# Minibinder edits against a bacterial YbaK domain protein

The target was a bacterial YbaK/aminoacyl-tRNA synthetase-associated domain-containing protein.

Target sequence: MRVEQVKQHLAKYQLSESIITLDESSASVEEAAKALHIQPEQVAKSLTFSSEEGCIMVLLAGDRKVHNGKFKRTFHTKPHMLSSDQVLAYTNHEVGGVCPFGVNDHVFVYLDRSLQNYDYVYPACGERNNAIKLTPQQLYEISQAIDWVDVAKDQ

Starting binder: GLNMTAEEIEKAIRMIKELLKAIEEGDVEAVKRGTKELAEAMKGRPRAALRYLLRQLERAKEKETIEMIARQLRSYLELLKRMLEAMQ

Here is the predicted structure of the unmutated complex.
Amino acid sequence: MRVEQVKQHLAKYQLSESIITLDESSASVEEAAKALHIQPEQVAKSLTFSSEEGCIMVLLAGDRKVHNGKFKRTFHTKPHMLSSDQVLAYTNHEVGGVCPFGVNDHVFVYLDRSLQNYDYVYPACGERNNAIKLTPQQLYEISQAIDWVDVAKDQ
Amino acid sequence: GLNMTAEEIEKAIRMIKELLKAIEEGDVEAVKRGTKELAEAMKGRPRAALRYLLRQLERAKEKETIEMIARQLRSYLELLKRMLEAMQ
Repeated sequence: MRVEQVKQHLAKYQLSESIITLDESSASVEEAAKALHIQPEQVAKSLTFSSEEGCIMVLLAGDRKVHNGKFKRTFHTKPHMLSSDQVLAYTNHEVGGVCPFGVNDHVFVYLDRSLQNYDYVYPACGERNNAIKLTPQQLYEISQAIDWVDVAKDQ
Repeated sequence: GLNMTAEEIEKAIRMIKELLKAIEEGDVEAVKRGTKELAEAMKGRPRAALRYLLRQLERAKEKETIEMIARQLRSYLELLKRMLEAMQ
């Protein structure tokens, strides 16, 4: 059960009760920003890419897109996004609820520096209608991120 | 969530401390060996992350990868200490 695995993960950090459950969809950046009454830049969206070792998951600000050249220099492979079936298999999450919490072992999480422009960011928590409010440093710690990266297009 | 005994946790902590010392001393071959051994002693996402970083280290991005390994080791050290305390 995907949401239970997210809660179990967050409980290790005393954050399981901090999940925001919404009456409306937050499955896209636009929907999340509207439902949470925040700017799109404060949405922390999770993008998933294939790699030889498993899944590379990059979180970045909701208004940003991946820069292919920066990605290739950083990860030494072109950004090949996962299919919906692969997302479910690797992350235990469906599209619209993908987050770095409760994921399978071979998900390698990176945070893009675009997430550091606001005091708080809002990733999903495994459902199409939930999120959590975190500082960028909290997100780094509880997502078990490997590192910060610079792979977003400039604005 | 690692499902480790207290003995396994204590062993992993000792291995992490030795590996951090090897990193500080710049002994890349000791870092490679220690990372492999630690990965075998860990479970779950830490095992997968250490194996992933070891493969990167073998591909000659040594400085950046060693820094990533060091950050992971410090994170794991704190996690393992909390787990051991919870068993008291």

Nothing here was measured; all structures and outcomes are computed predictions.

Step 1. The binder carrying A48V and M68I lost predicted affinity against the template, meaning the best design so far, here the starting one. Binder Ala48, on helix 3, had rested on target Asp105 and His106, and valine also reached Phe108. On helix 4, Ile68 grazed target Arg73 and Thr74 where methionine had grazed Ile146 and Asp147. The pose moved, and binder Arg45 let go of target Val103 and Asp105. New hydrogen bonds elsewhere apparently did not compensate, though neither edit could be blamed alone.

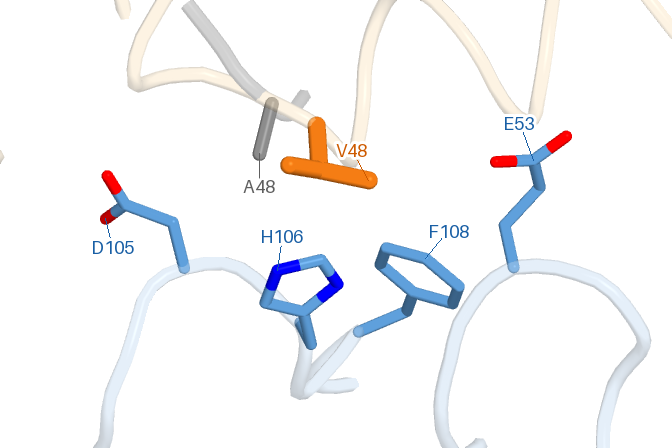
A48V beside target Glu53, Asp105, His106 and Phe108, with the old side chain gray, the new one orange and target residues blue. In every panel, a dashed line is a polar contact in that particular model; the discussion ignores those that don't recur across predictions.

Step 2. For K61H, the model expected binding to hold about level, and the template stayed. Binder Lys61, in a loop, had leaned on target His76, whereas histidine found no lasting partner. Binder Arg45 meanwhile added a hydrogen bond to the backbone of target Val107. The loop contact seemed to be worth little.

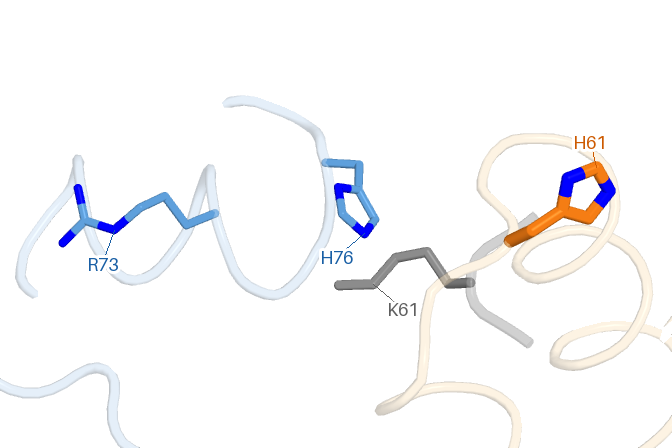
K61H with target Arg73 and His76.

Step 3. Compared with the template, R45Q was predicted to bind far worse. Binder Arg45, on helix 3, had lain against target Val103 and Asp105 and hydrogen-bonded to Asp105, Gln144 and the Ser143 backbone. Glutamine kept none of this, and the binder shifted, losing the hydrogen bond from its Tyr52 to target Tyr110. The site probably needed arginine's reach and its guanidinium group, which can donate to several acceptors at once.

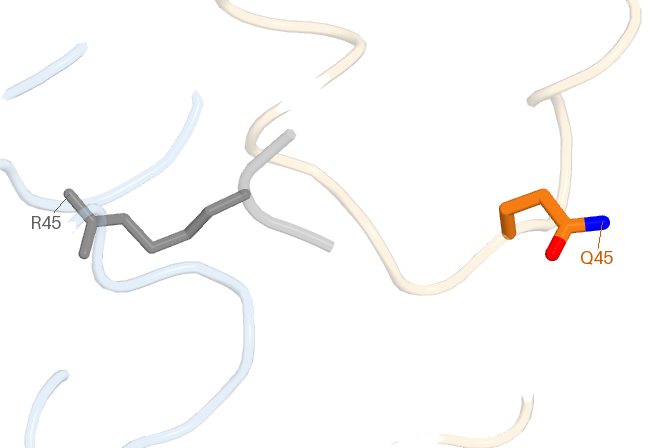
R45Q, with the old binder laid onto the new pose and no target residue near enough to draw.

Step 4. With M68F, predicted binding deteriorated relative to the template. Binder Met68 had only brushed target Ile146 and Asp147, while phenylalanine settled against Tyr110. However, binder Gln72, a turn along helix 4, lost its hydrogen bonds to the backbone of target Ala145 and Ile146. The rigid ring may have gained its contact at their expense.

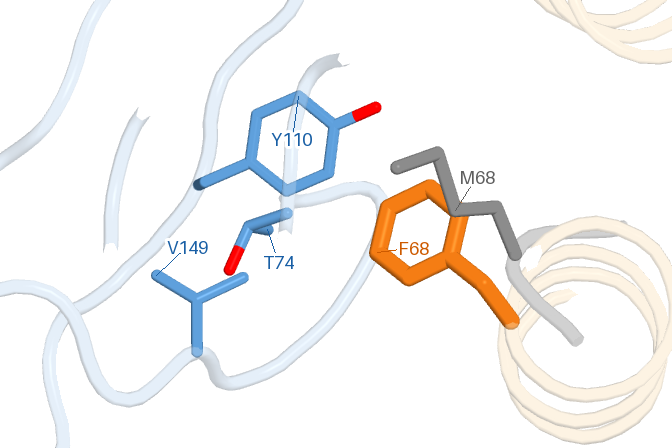
M68F with target Thr74, Tyr110 and Val149, the old binder laid onto the new pose.

Step 5. The variant combining R55H and R71M lost a great deal of predicted affinity and could not be placed reliably on the target. Binder Arg55, on helix 3, had formed a salt bridge with target Glu53, and Arg71, on helix 4, another with Asp147. Histidine is shorter and mostly neutral, and methionine is uncharged, so lost charge pairing was a likely cause. This step could not apportion the damage.

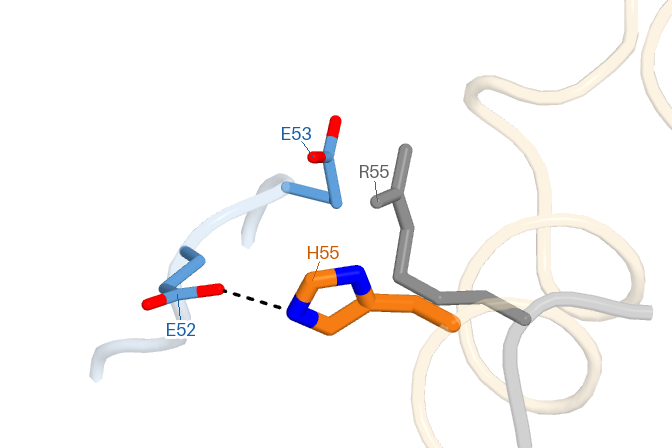
R55H with target Glu52 and Glu53.

Step 6. For R45L, the model expected binding to fall. Leucine made no stable contact in place of binder Arg45's network. The pose slid, bringing binder Ala48 and Ala49 onto target Phe108 while Tyr52 and Gln72 of the binder lost hydrogen bonds. A hydrophobic side chain thus appeared unable to replace arginine either, although the contacts did not explain why it cost less than glutamine.

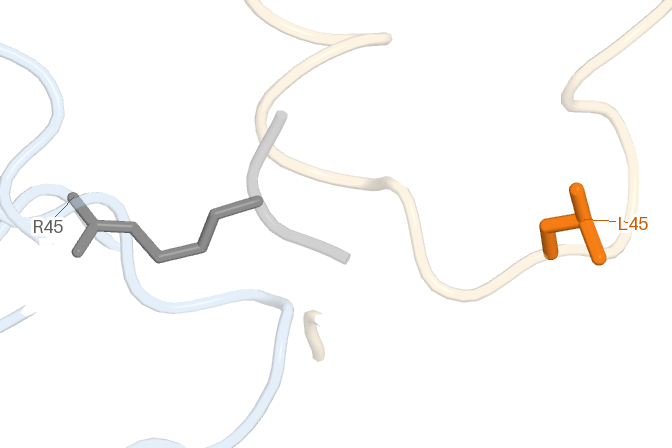
R45L, with the old binder laid onto the new pose and no target residue within drawing range.

Step 7. Set against the template, R71V came out far worse in the prediction, with no dependable pose. Short, uncharged valine could not reproduce the salt bridge from binder Arg71 to target Asp147, and it also suits a helix less well. Losing this arginine alone was enough for a large drop, so step 5 was no separate evidence that binder Arg55 mattered.

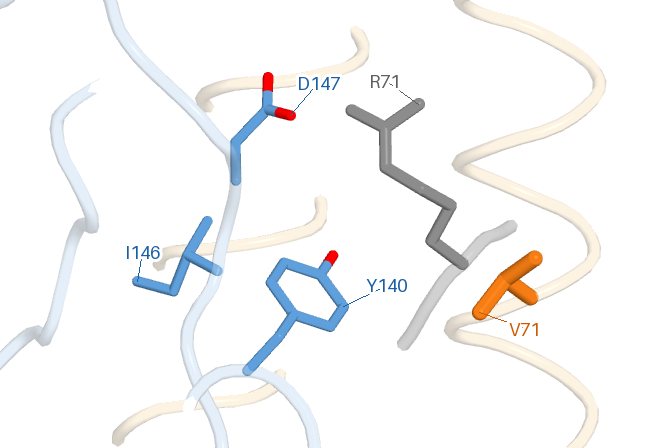
R71V with target Tyr140, Ile146 and Asp147.

Step 8. Under R59Y, predicted binding deteriorated sharply, and the model again found no convincing placement. Binder Arg59, on helix 3, had paired with target Glu52. Tyrosine can donate a hydrogen bond but has no positive charge, which suggested that this acidic target loop needed a charged partner.

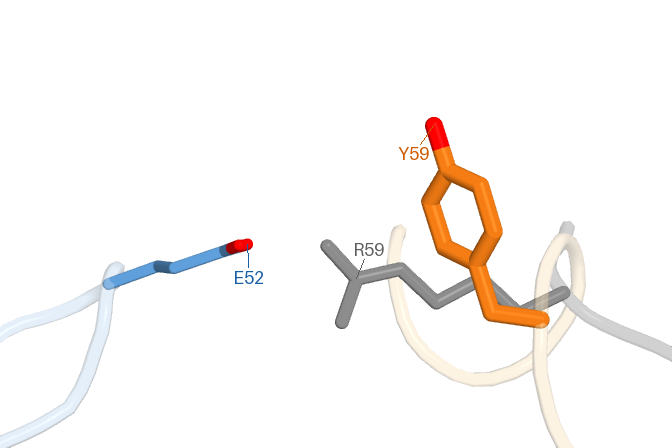
R59Y with target Glu52, the variant laid onto the earlier design's pose.

Step 9. The Q72H variant gained predicted affinity and became the template. Binder Gln72 had hydrogen-bonded to the backbone of target Ala145 and Ile146. Histidine kept only the bond to Ile146 but also packed against that residue, so its ring plausibly helped by combining a polar group with a flat surface. Elsewhere, binder Leu2 met target Lys12 and Tyr13, binder Arg71 added packing on target Asp147, and binder Ala48 left target His106.

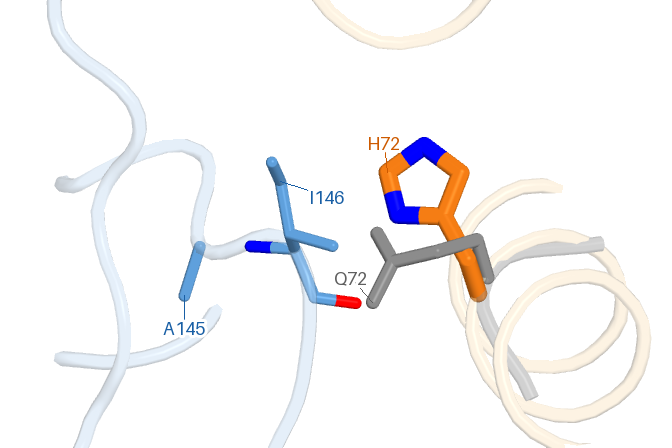
Q72H with target Ala145 and Ile146, the old binder laid onto the new pose.

Step 10. For T65Y, the model expected binding to remain about the same, and the edit was not kept. Binder Thr65, on helix 4, had no regular target partner. Tyrosine both packed against and hydrogen-bonded to target His76. As in step 2, contact with that histidine seemed to count for little.

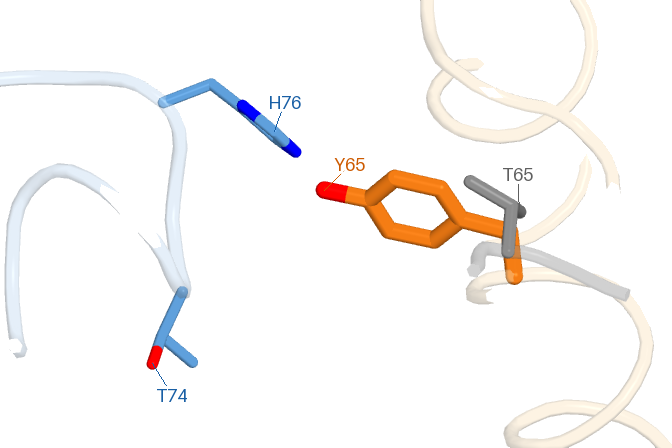
T65Y with target Thr74 and His76.

Step 11. Together, R45I and M68F were predicted to be far worse than the template and gave no trustworthy pose. In this template, binder Arg45 had also hydrogen-bonded to the backbone of target Pro100, and binder Met68 had packed against target Tyr110, Ile146 and Asp147. Isoleucine could supply no side-chain hydrogen bonds, and phenylalanine had already done poorly alone, so both edits may have contributed.

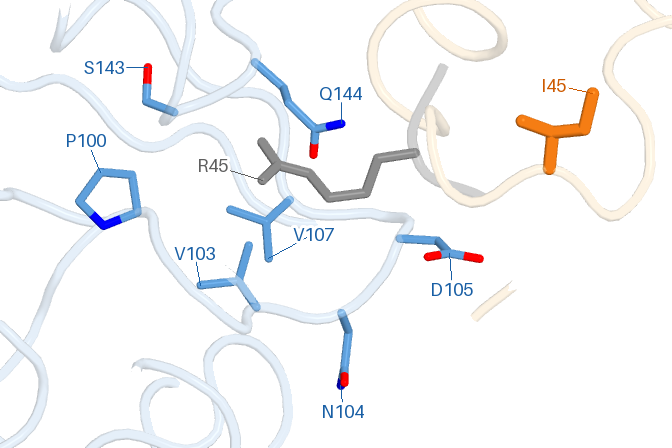
R45I with target Pro100, Val103, Asp105, Ser143 and Gln144, the variant laid onto the earlier design's pose.

Step 12. With L53V and H72A, predicted binding deteriorated greatly. Valine at binder position 53, on helix 3, still touched target Ile146 as leucine had. Binder Ala72 merely skimmed target Tyr140 and Ile146, without histidine's hydrogen bond or close packing, and binder Leu2 left target Lys12 and Tyr13. The contacts pointed toward the missing histidine, but valine's share was not tested separately.

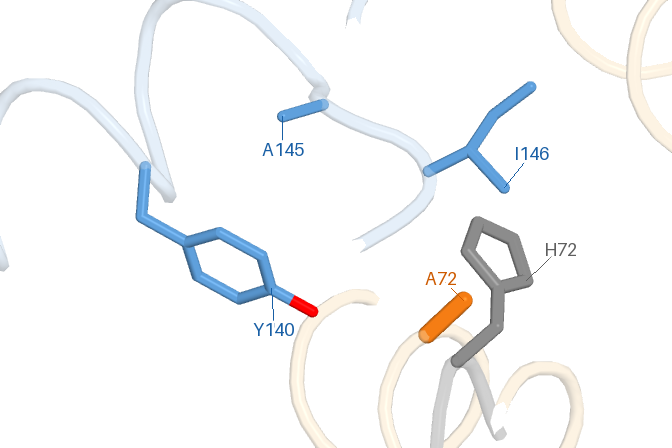
H72A with target Tyr140, Ala145 and Ile146.

Step 13. The K61R variant roughly kept its predicted affinity, leaving the template unchanged. Binder Lys61 had only just reached target His76 in this template, and arginine lay against it more fully, while binder Tyr52 lost touch with target Ile146. With lysine, histidine and arginine all faring alike, this loop position looked tolerant.

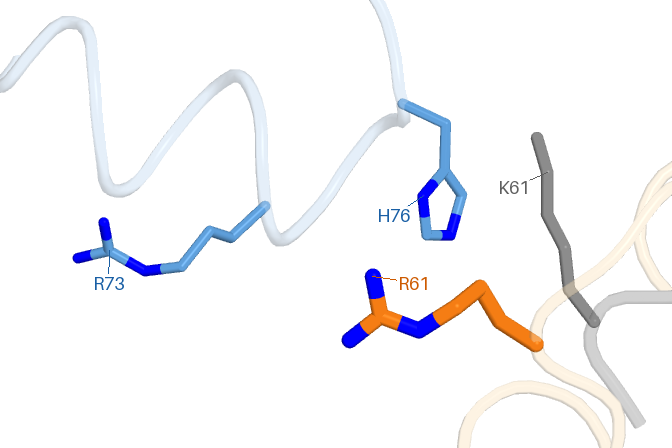
K61R with target Arg73 and His76.

Step 14. For A48L, the model expected binding to fall steeply. Binder Ala48 had touched only target Asp105, and leucine extended to His106 and Phe108. Nearby, binder Arg45 lost its hydrogen bonds to the backbone of target Pro100 and Ser143 and took one to Val107 instead. Valine at position 48 had also coincided with a disturbed Arg45, so extra bulk here probably kept the arginine from seating properly.

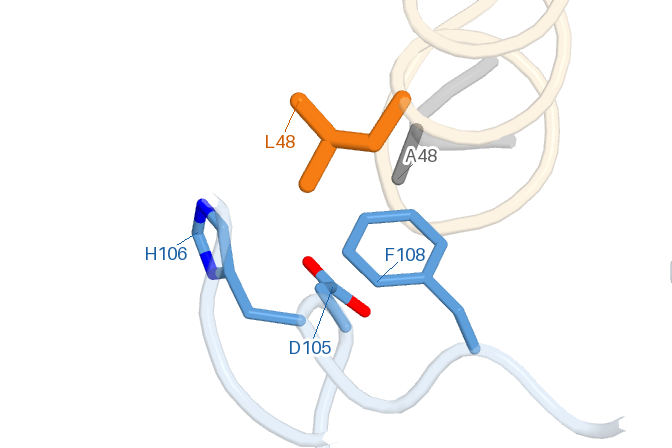
A48L with target Asp105, His106 and Phe108.

Step 15. Against the template, the pair Y52M and M68R was predicted to bind better, and both edits were carried forward. Binder Met52, on helix 3, preserved tyrosine's packing on target Glu53, Phe108 and Ile146 without the hydrogen bond to Tyr110. Binder Arg68 gave up methionine's contact with target Tyr110, stayed against Ile146 and Asp147, and added a salt bridge to Asp147. That charge pair was a plausible source of the gain, but neither edit was tried alone.

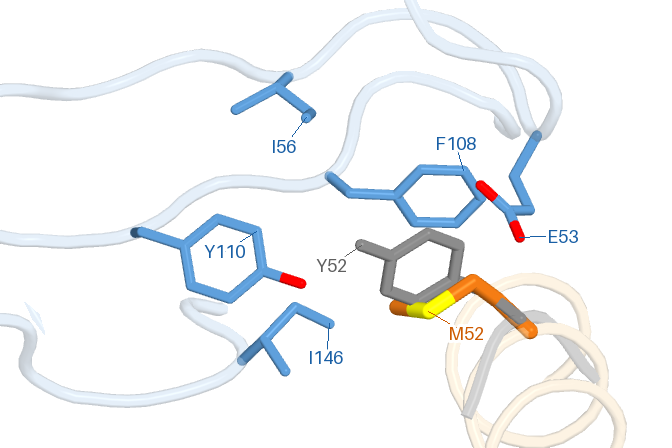
Y52M with target Glu53, Phe108, Tyr110 and Ile146.

The best design carried Y52M, M68R and Q72H. It was predicted to bind far better than the starting binder, with a confidently modelled interface.

Final binder: GLNMTAEEIEKAIRMIKELLKAIEEGDVEAVKRGTKELAEAMKGRPRAALRMLLRQLERAKEKETIERIARHLRSYLELLKRMLEAMQ

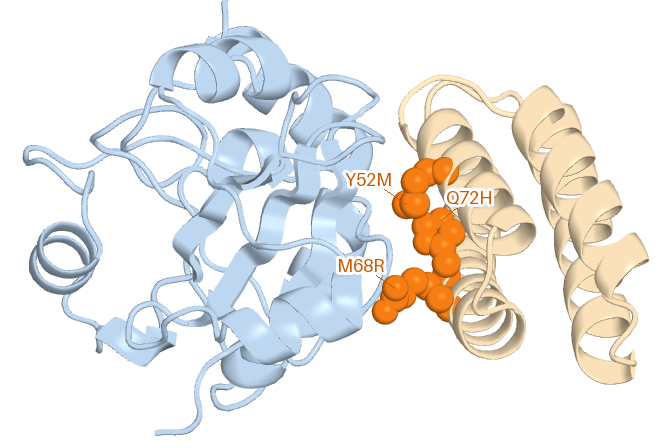
The whole final complex, with the target pale blue, the binder pale orange and side chains that differ from the start as orange spheres.

Overall, the predictions favored long, positively charged binder side chains facing the target's acidic loops. Arg59 paired with target Glu52 and Glu53, and Arg68 and Arg71 with Asp147. Binder Arg45 tied into the backbone of target Pro100 and Ser143 and into Gln144. Every uncharged replacement tried at binder positions 45, 59 and 71 lowered predicted binding.

Around target Phe108 and Ile146, the predictions favored a close fit. Binder position 48 did best as a small alanine, methionine served at 52 when accompanied by Arg68, and Leu53 lay against target Ile146. Position 72 did best as histidine, which could both pack on that isoleucine and hydrogen-bond to its backbone.

The changes to avoid, on these predictions, were removing the key arginines, enlarging binder position 48 and placing phenylalanine at 68. Extra contact with target His76 from binder positions 61 or 65 brought no clear benefit.